# Design review: a minibinder for a Hymenobacter outer membrane protein

The target is an outer membrane protein from Hymenobacter, or possibly one domain of it. Its binding site combines an exposed strand edge and nearby loops with a helical surface where charged residues border hydrophobic ones.

Target sequence: MAEVLALLRQNPQLRLAVQGHTDNVGTAARNQQLSDDRASAVVTELTQAGIAAGRLQTAGFGQTKPLADNSTEEGRAKNRRVELVKL

Starting binder, 66 residues: FSHRMTFDEAGYAEMYRIAIENRMSREQFREFFRIFLAATGEKAGKSEAEVEAAFERAWARLKRLQ

Structure prediction before any mutation:
């Protein structure tokens, strides 16, 4: 995994979607809010490190887009994530 | 950069590996660590002093891994 700030600094045209996700533990409404908050916190850190806010979009997906099996703790840990996706 | 990069709770070992591979300075690692802390949700509810303390522990661990 490449270092994200170096990539953004070296590639000034790069724009990213910052996408928050959760496992399925808790309510869907709570997980939506948590995923929104994670995405926003990551954008805050990126902008504090000097990345222009116009290069970044946020979205929270709550528990709706699992990458792994929520029935195991290993899978839930993989689902509790933020993805940075090239726009 | 292909098209996707993932930060998850299982990814802290990977965080340290990247920091070592890139020979990050203390300040480069501070920025990088704070992104991971935000991505895992662990920054929520922490004062700036608590975030700094977490960073100091992570920095000490990074130095021991080298």

Every structure and outcome here reflects a computed view of the interface, and none is a laboratory measurement. Each candidate is made from the parent, the best design so far, and compared with it.

## 1. H3Q, I35R and A38L

With H3Q, I35R and A38L together, the binder is predicted to bind far more weakly, so the parent stays. In the parent, His3 forms a backbone hydrogen bond with target Lys86. On the binder's second helix, Ile35 rests against target Leu5 and Leu46, and Ala38 against target Ala41 and Val42. The candidate cannot be placed reliably. A charge among leucines or crowding at position 38 could be responsible, but the edits are not separated.

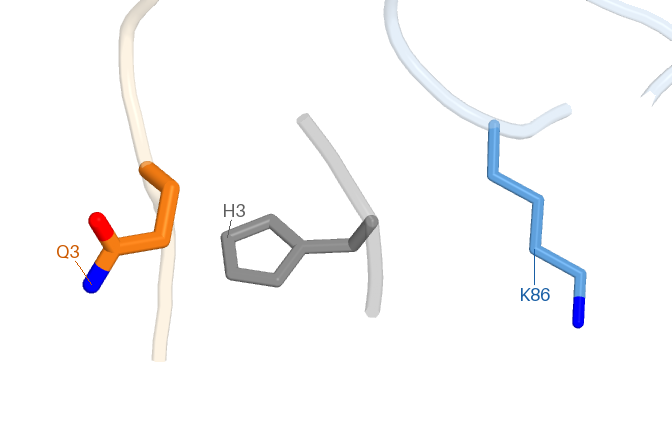
H3Q is laid onto the parent's pose near target Lys86, with the old side chain gray, the new one orange and the target residue blue. The close-ups each come from a single predicted structure, whose polar contacts are dashed; the text follows the consensus of the predictions, so the two can differ.

## 2. G41Y

G41Y is expected to hurt binding severely and is dropped. The binder's Gly41 lies in a loop and only grazes target Arg38, and no dependable binding arrangement emerges for tyrosine. The loop may need glycine's backbone freedom, or it may lack room for a ring.

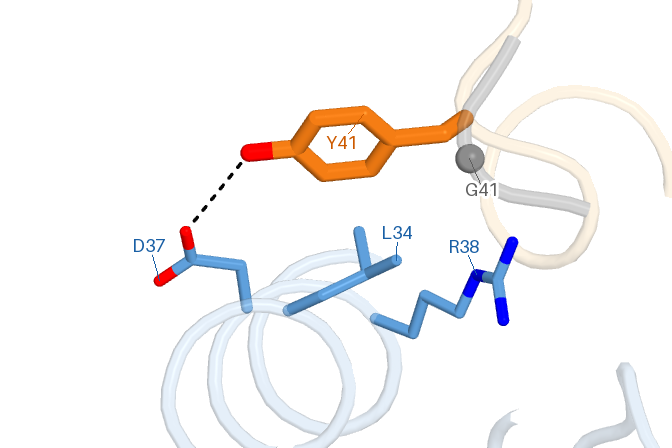
G41Y is shown with target Leu34, Asp37 and Arg38.

## 3. D8N

The D8N candidate is predicted to bind more tightly and becomes the parent. Asp8, in the loop after the binder's strand, lies against target Arg81. Asparagine keeps that contact, reaches target Lys78 and hydrogen bonds to its backbone, although binder Glu9 loses its packing against target Arg80. Unlike a carboxylate, an amide can donate a hydrogen bond, which plausibly explains the gain.

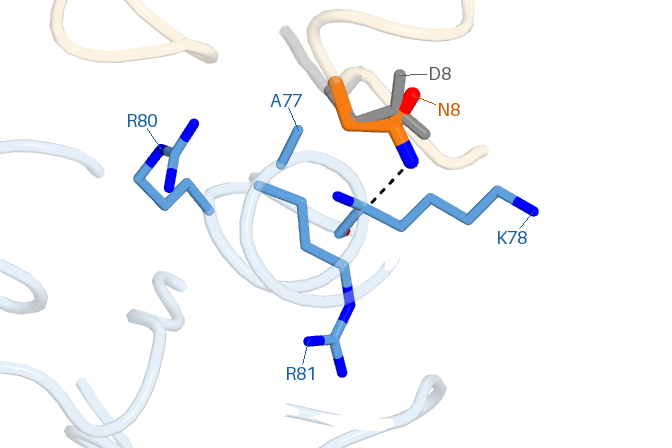
D8N is shown with target Ala77, Lys78, Arg80 and Arg81.

## 4. I35Y

I35Y gives a binder that is predicted to bind much worse, and it is set aside. Isoleucine fits against target Leu5 and Leu46, whereas the tyrosine version has no trustworthy placement. Together with the earlier arginine candidate, this suggests a hydrophobic patch with little tolerance for larger, more polar side chains.

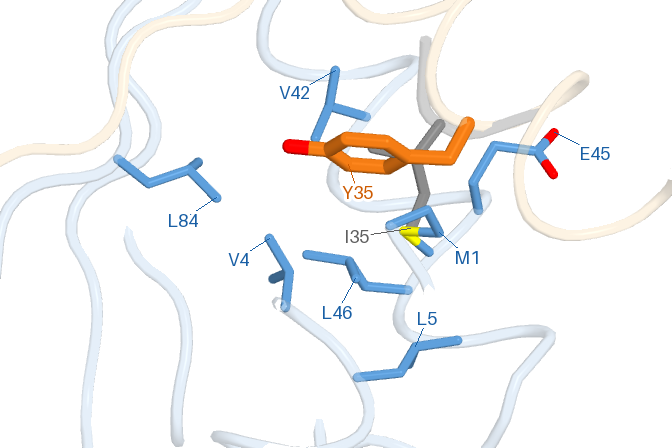
I35Y appears among target residues including Val4, Leu5, Val42 and Leu46.

## 5. E9G, E31G and A39V

Combining E9G, E31G and A39V is expected to hurt greatly, and none is kept. In the parent, Glu9 and Glu31 form salt bridges with target Arg80 and Arg9 respectively. Binder Ala39 touches target Val82 and hydrogen bonds through its backbone to target Arg38. The candidate's position is too uncertain to read contacts from. The glycines remove both charges and may loosen both helices, while valine may crowd a close fit.

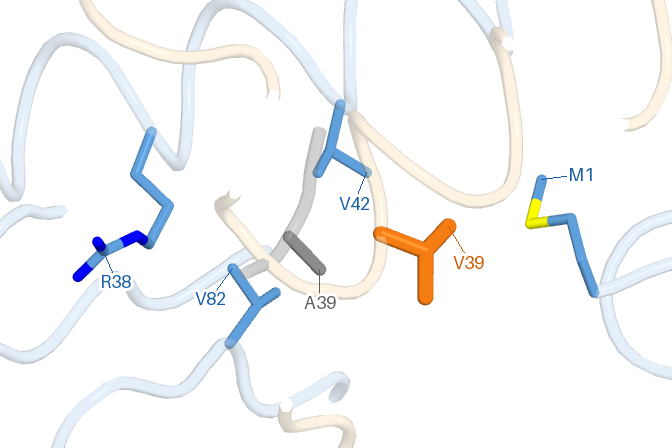
A39V is shown with target Met1, Arg38, Val42 and Val82.

## 6. K43L

K43L leaves predicted binding about the same, so the parent stands. The binder's loop residue Lys43 forms a salt bridge with target Glu45, and leucine keeps the contact without the charge. Elsewhere, binder Glu9 gains contacts with target Ala77 and Arg80, while target Lys78 loses its hydrogen bond from binder Asn8 and its contact with binder Ala10. The bridge may be dispensable, or these shifts may offset its loss.

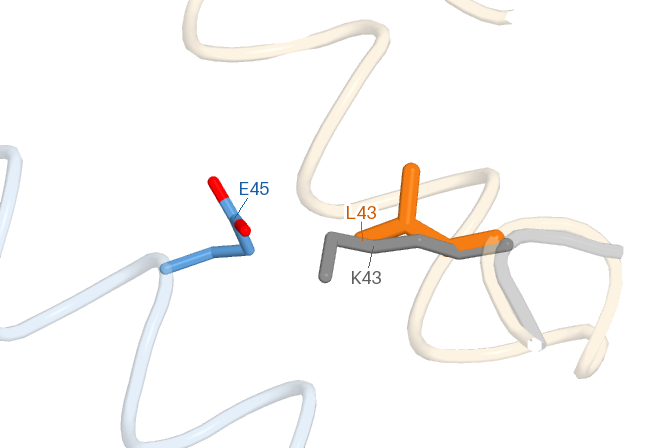
K43L is shown beside target Glu45.

## 7. E31L

With E31L, the binder is predicted to bind more weakly, and glutamate stays. Glu31, on the second helix, touches target Leu5 and Ala49 while pairing with target Arg9. Leucine keeps both nonpolar contacts and adds target Glu45, but cannot form the salt bridge. Binder Phe7 and Ile18 also lose contacts near the target's N-terminus. Extra hydrophobic surface appears to be a poor trade for this charge pair.

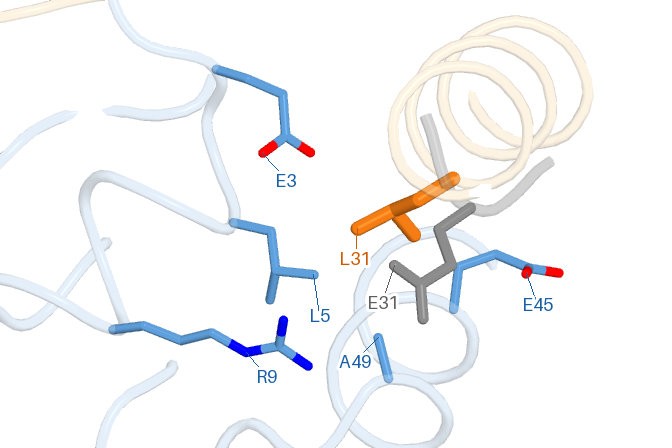
E31L appears with target Leu5, Arg9, Glu45 and Ala49.

## 8. R4E

R4E is expected to hurt and is not carried forward. On the binder's strand, Arg4 lies across target Glu83 and Val85 and forms a salt bridge with the glutamate. The edit exchanges these contacts for two negative charges close together, making repulsion and lost packing the likely causes.

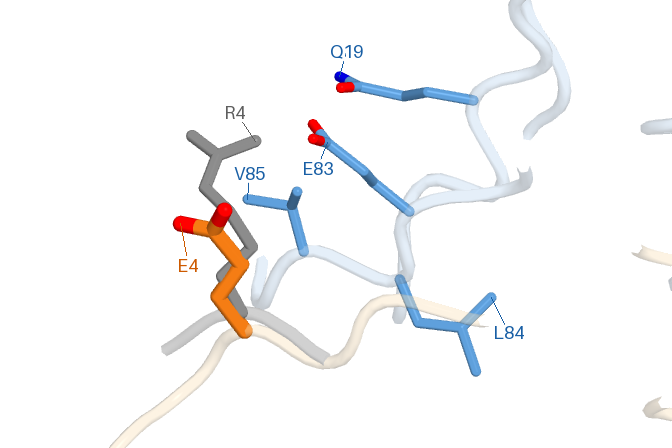
R4E is shown with target Gln19, Glu83, Leu84 and Val85.

## 9. A39D

The A39D candidate is predicted to bind far worse and is discarded. Ala39 brings the second helix close to target Val82 and Arg38, but aspartate yields no reliable complex. Despite the nearby arginine, burying a carboxylate beside valine is probably costly. A shortage of space would also fit the earlier candidate containing A39V.

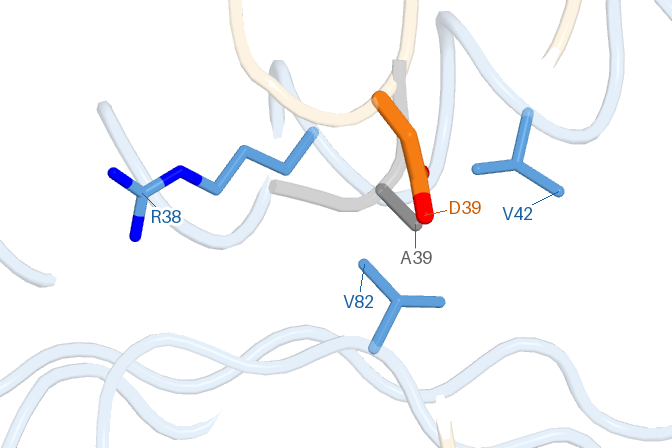
A39D is shown with target Arg38, Val42 and Val82.

## 10. R4Y

After R4Y, the binder is predicted to bind worse, so arginine remains. Tyrosine gives up target Glu83 and Val85 for Leu7, Leu14, Leu16 and Lys86, and its backbone bonds to target Leu84. Meanwhile, binder His3 loses its backbone bond to target Lys86, and binder Thr6 and Phe7 lose target Glu83 and Val4 respectively. The strand seems to slip out of its original pairing, at a cost the new contacts do not repay.

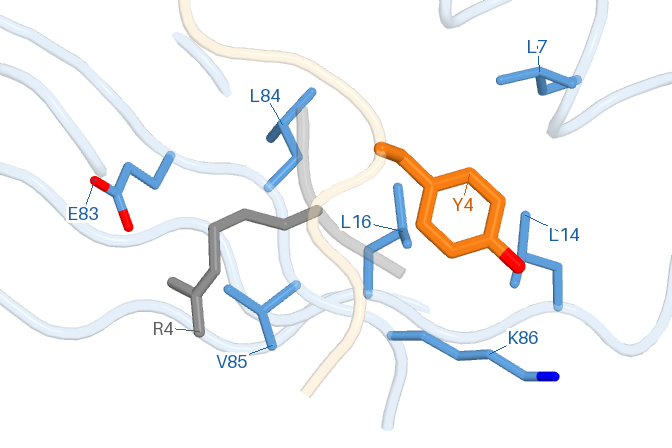
R4Y appears among target residues including Leu7, Leu14, Leu16, Glu83 and Lys86.

## 11. T6I

T6I is expected to help, and it joins D8N in the parent. Thr6, on the binder's strand, touches target Arg81 and Glu83, while isoleucine touches target Leu67 and Glu83. Both side chains branch at the beta carbon, which suits a strand. Isoleucine probably gains by keeping that shape while extending nonpolar surface to the leucine.

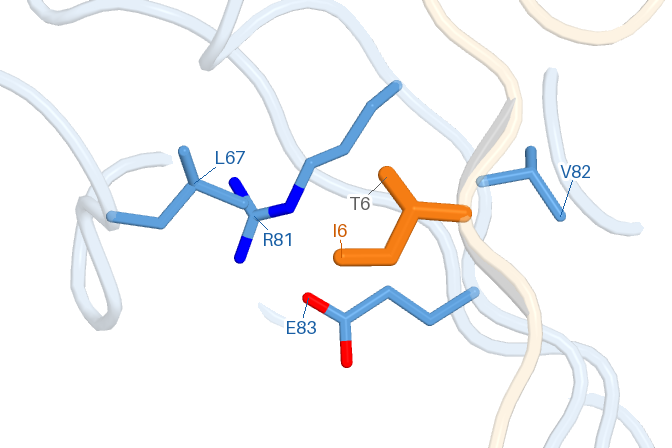
T6I is shown with target Leu67, Arg81, Val82 and Glu83.

## 12. M5L, E9N and E31D

The candidate carrying M5L, E9N and E31D is predicted to bind more weakly and is not kept. On the binder's strand, Leu5 preserves methionine's contact with target Val4 and backbone bond to target Leu84, and adds packing there. Binder Asn9 trades the salt bridge with target Arg80 for hydrogen bonds to that residue and target Ala77. The shorter Asp31 no longer pairs with target Arg9, and binder Asn8 loses its bond to target Lys78. The missing Arg9 bridge echoes E31L, though no single edit can be blamed.

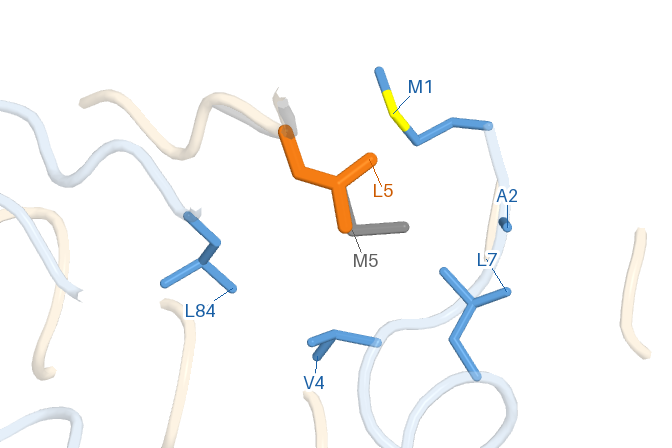
M5L appears with target Met1, Ala2, Val4, Leu7 and Leu84.

## 13. A10G

A10G is expected to hurt, leaving the parent unchanged. Ala10, early in the binder's first helix, touches target Lys78, whereas glycine makes no lasting contact. Binder Ile6, Phe7 and Asn8 lose interactions with target Leu67, Val4 and Lys78 respectively, although binder Met5 and Glu9 gain some. Glycine's flexibility may unsettle the junction between strand and helix.

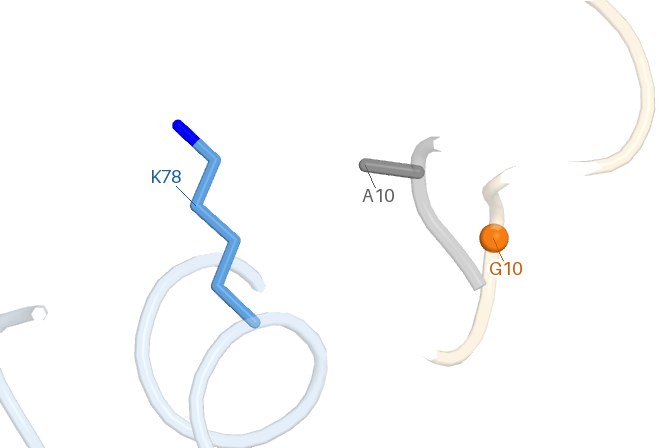
A10G is shown beside target Lys78.

## 14. R34H

With R34H, the binder is predicted to bind worse, and the edit is dropped. Arg34, on the second helix, forms a salt bridge with target Glu45, which histidine merely touches. Binder Asn8 also loses its hydrogen bond to target Lys78, while binder Glu9 gains contacts with target Ala77 and Arg80. These contacts do not establish which change matters.

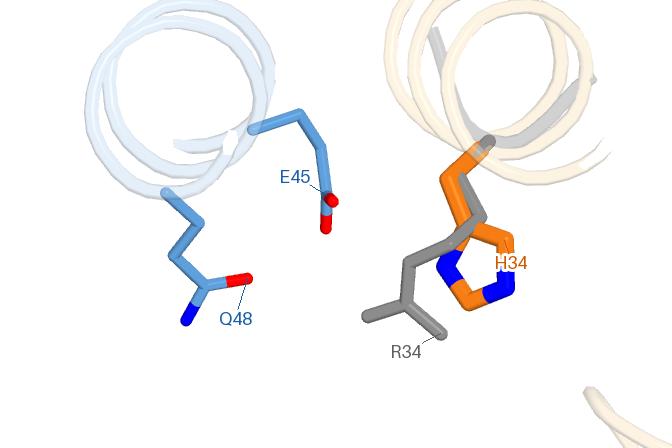
R34H is shown with target Glu45 and Gln48.

## 15. E14W, I18T and M24H

Together, E14W, I18T and M24H give a binder that is predicted to bind more tightly, and all three enter the parent. Each position keeps its partners: on the first helix, Trp14 meets target Met1 and Thr18 meets target Met1 and Glu3, while His24 in the following loop meets target Glu3. Binder Arg17 and Glu21 newly touch that methionine too. The helix may enclose the target's N-terminus more snugly, but the credit belongs to the set.

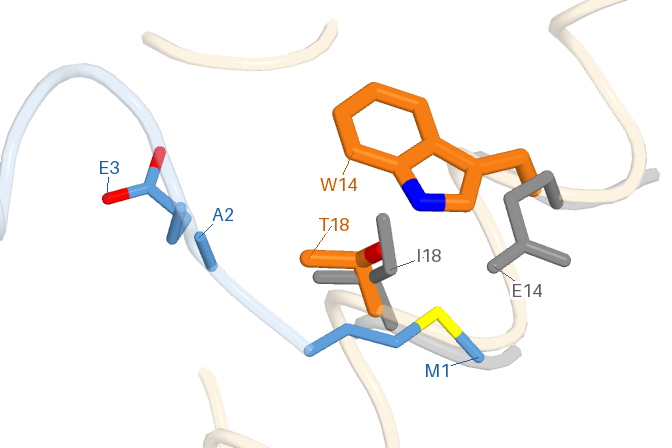
I18T and E14W are shown with target Met1, Ala2 and Glu3.

## 16. R34L

R34L is expected to make little difference and is not adopted. Leucine still touches target Glu45, without the salt bridge. Binder Glu31 loses contact with target Leu5, and binder Ala39 loses its backbone bond to target Arg38. Since leucine is tolerated, the lost bridge alone is unlikely to explain the histidine result. Side chain shape may matter, although the two parents also differ.

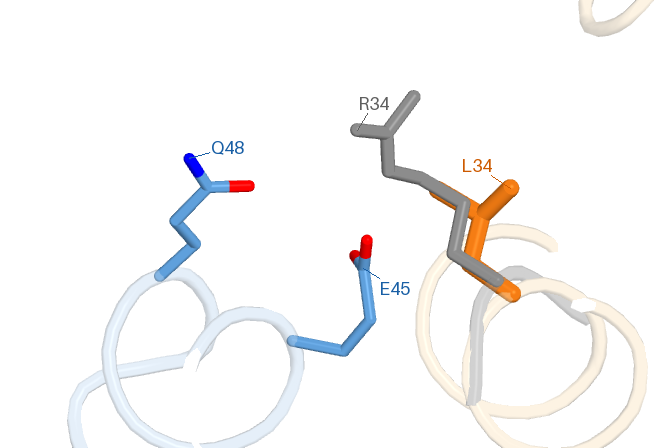
R34L is shown with target Glu45 and Gln48.

## What the target wants

The best design is candidate 15, which carries T6I, D8N, E14W, I18T and M24H. It is predicted to bind far better than the starting binder, and its interface is modelled with confidence.

Final sequence: FSHRMIFNEAGYAWMYRTAIENRHSREQFREFFRIFLAATGEKAGKSEAEVEAAFERAWARLKRLQ

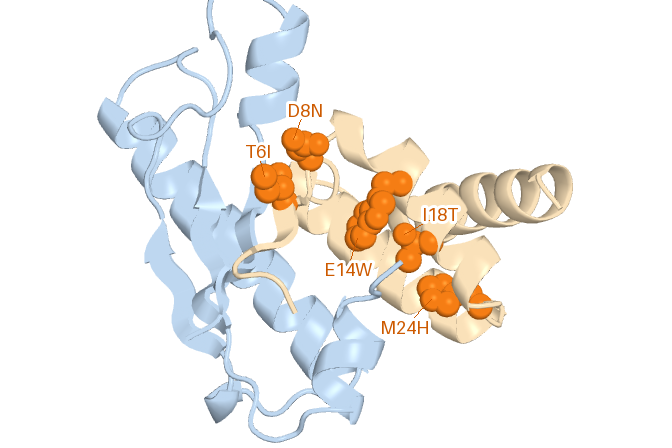
The whole final complex shows the target in pale blue and the binder in pale orange, with side chains that differ from the start as orange spheres.

The predictions favor a binder that pairs with the target's strand edge, with backbone bonds from binder positions 3, 5 and 7 to target Lys86, Leu84 and Val82. Along this stretch they prefer arginine at 4 opposite target Glu83, a branched hydrophobic residue at 6 reaching target Leu67, and an amide at 8 for the backbone of target Lys78. Binder Trp14, Thr18 and His24 are favored as a group around the target's N-terminus, which may look different if this sequence is part of a longer protein.

On the second helix, the predictions favor glutamate at 31 to reach target Arg9, isoleucine at 35 against target Leu5 and Leu46, and alanine at 39 and possibly 38. The salt bridges to target Glu45 look more negotiable, since leucine at either 34 or 43 leaves predicted binding about level. The binder edits to avoid are glutamate or tyrosine at 4, histidine at 34, bulk or charge at 35 and 39, glycine at 10, and a large ring in place of Gly41.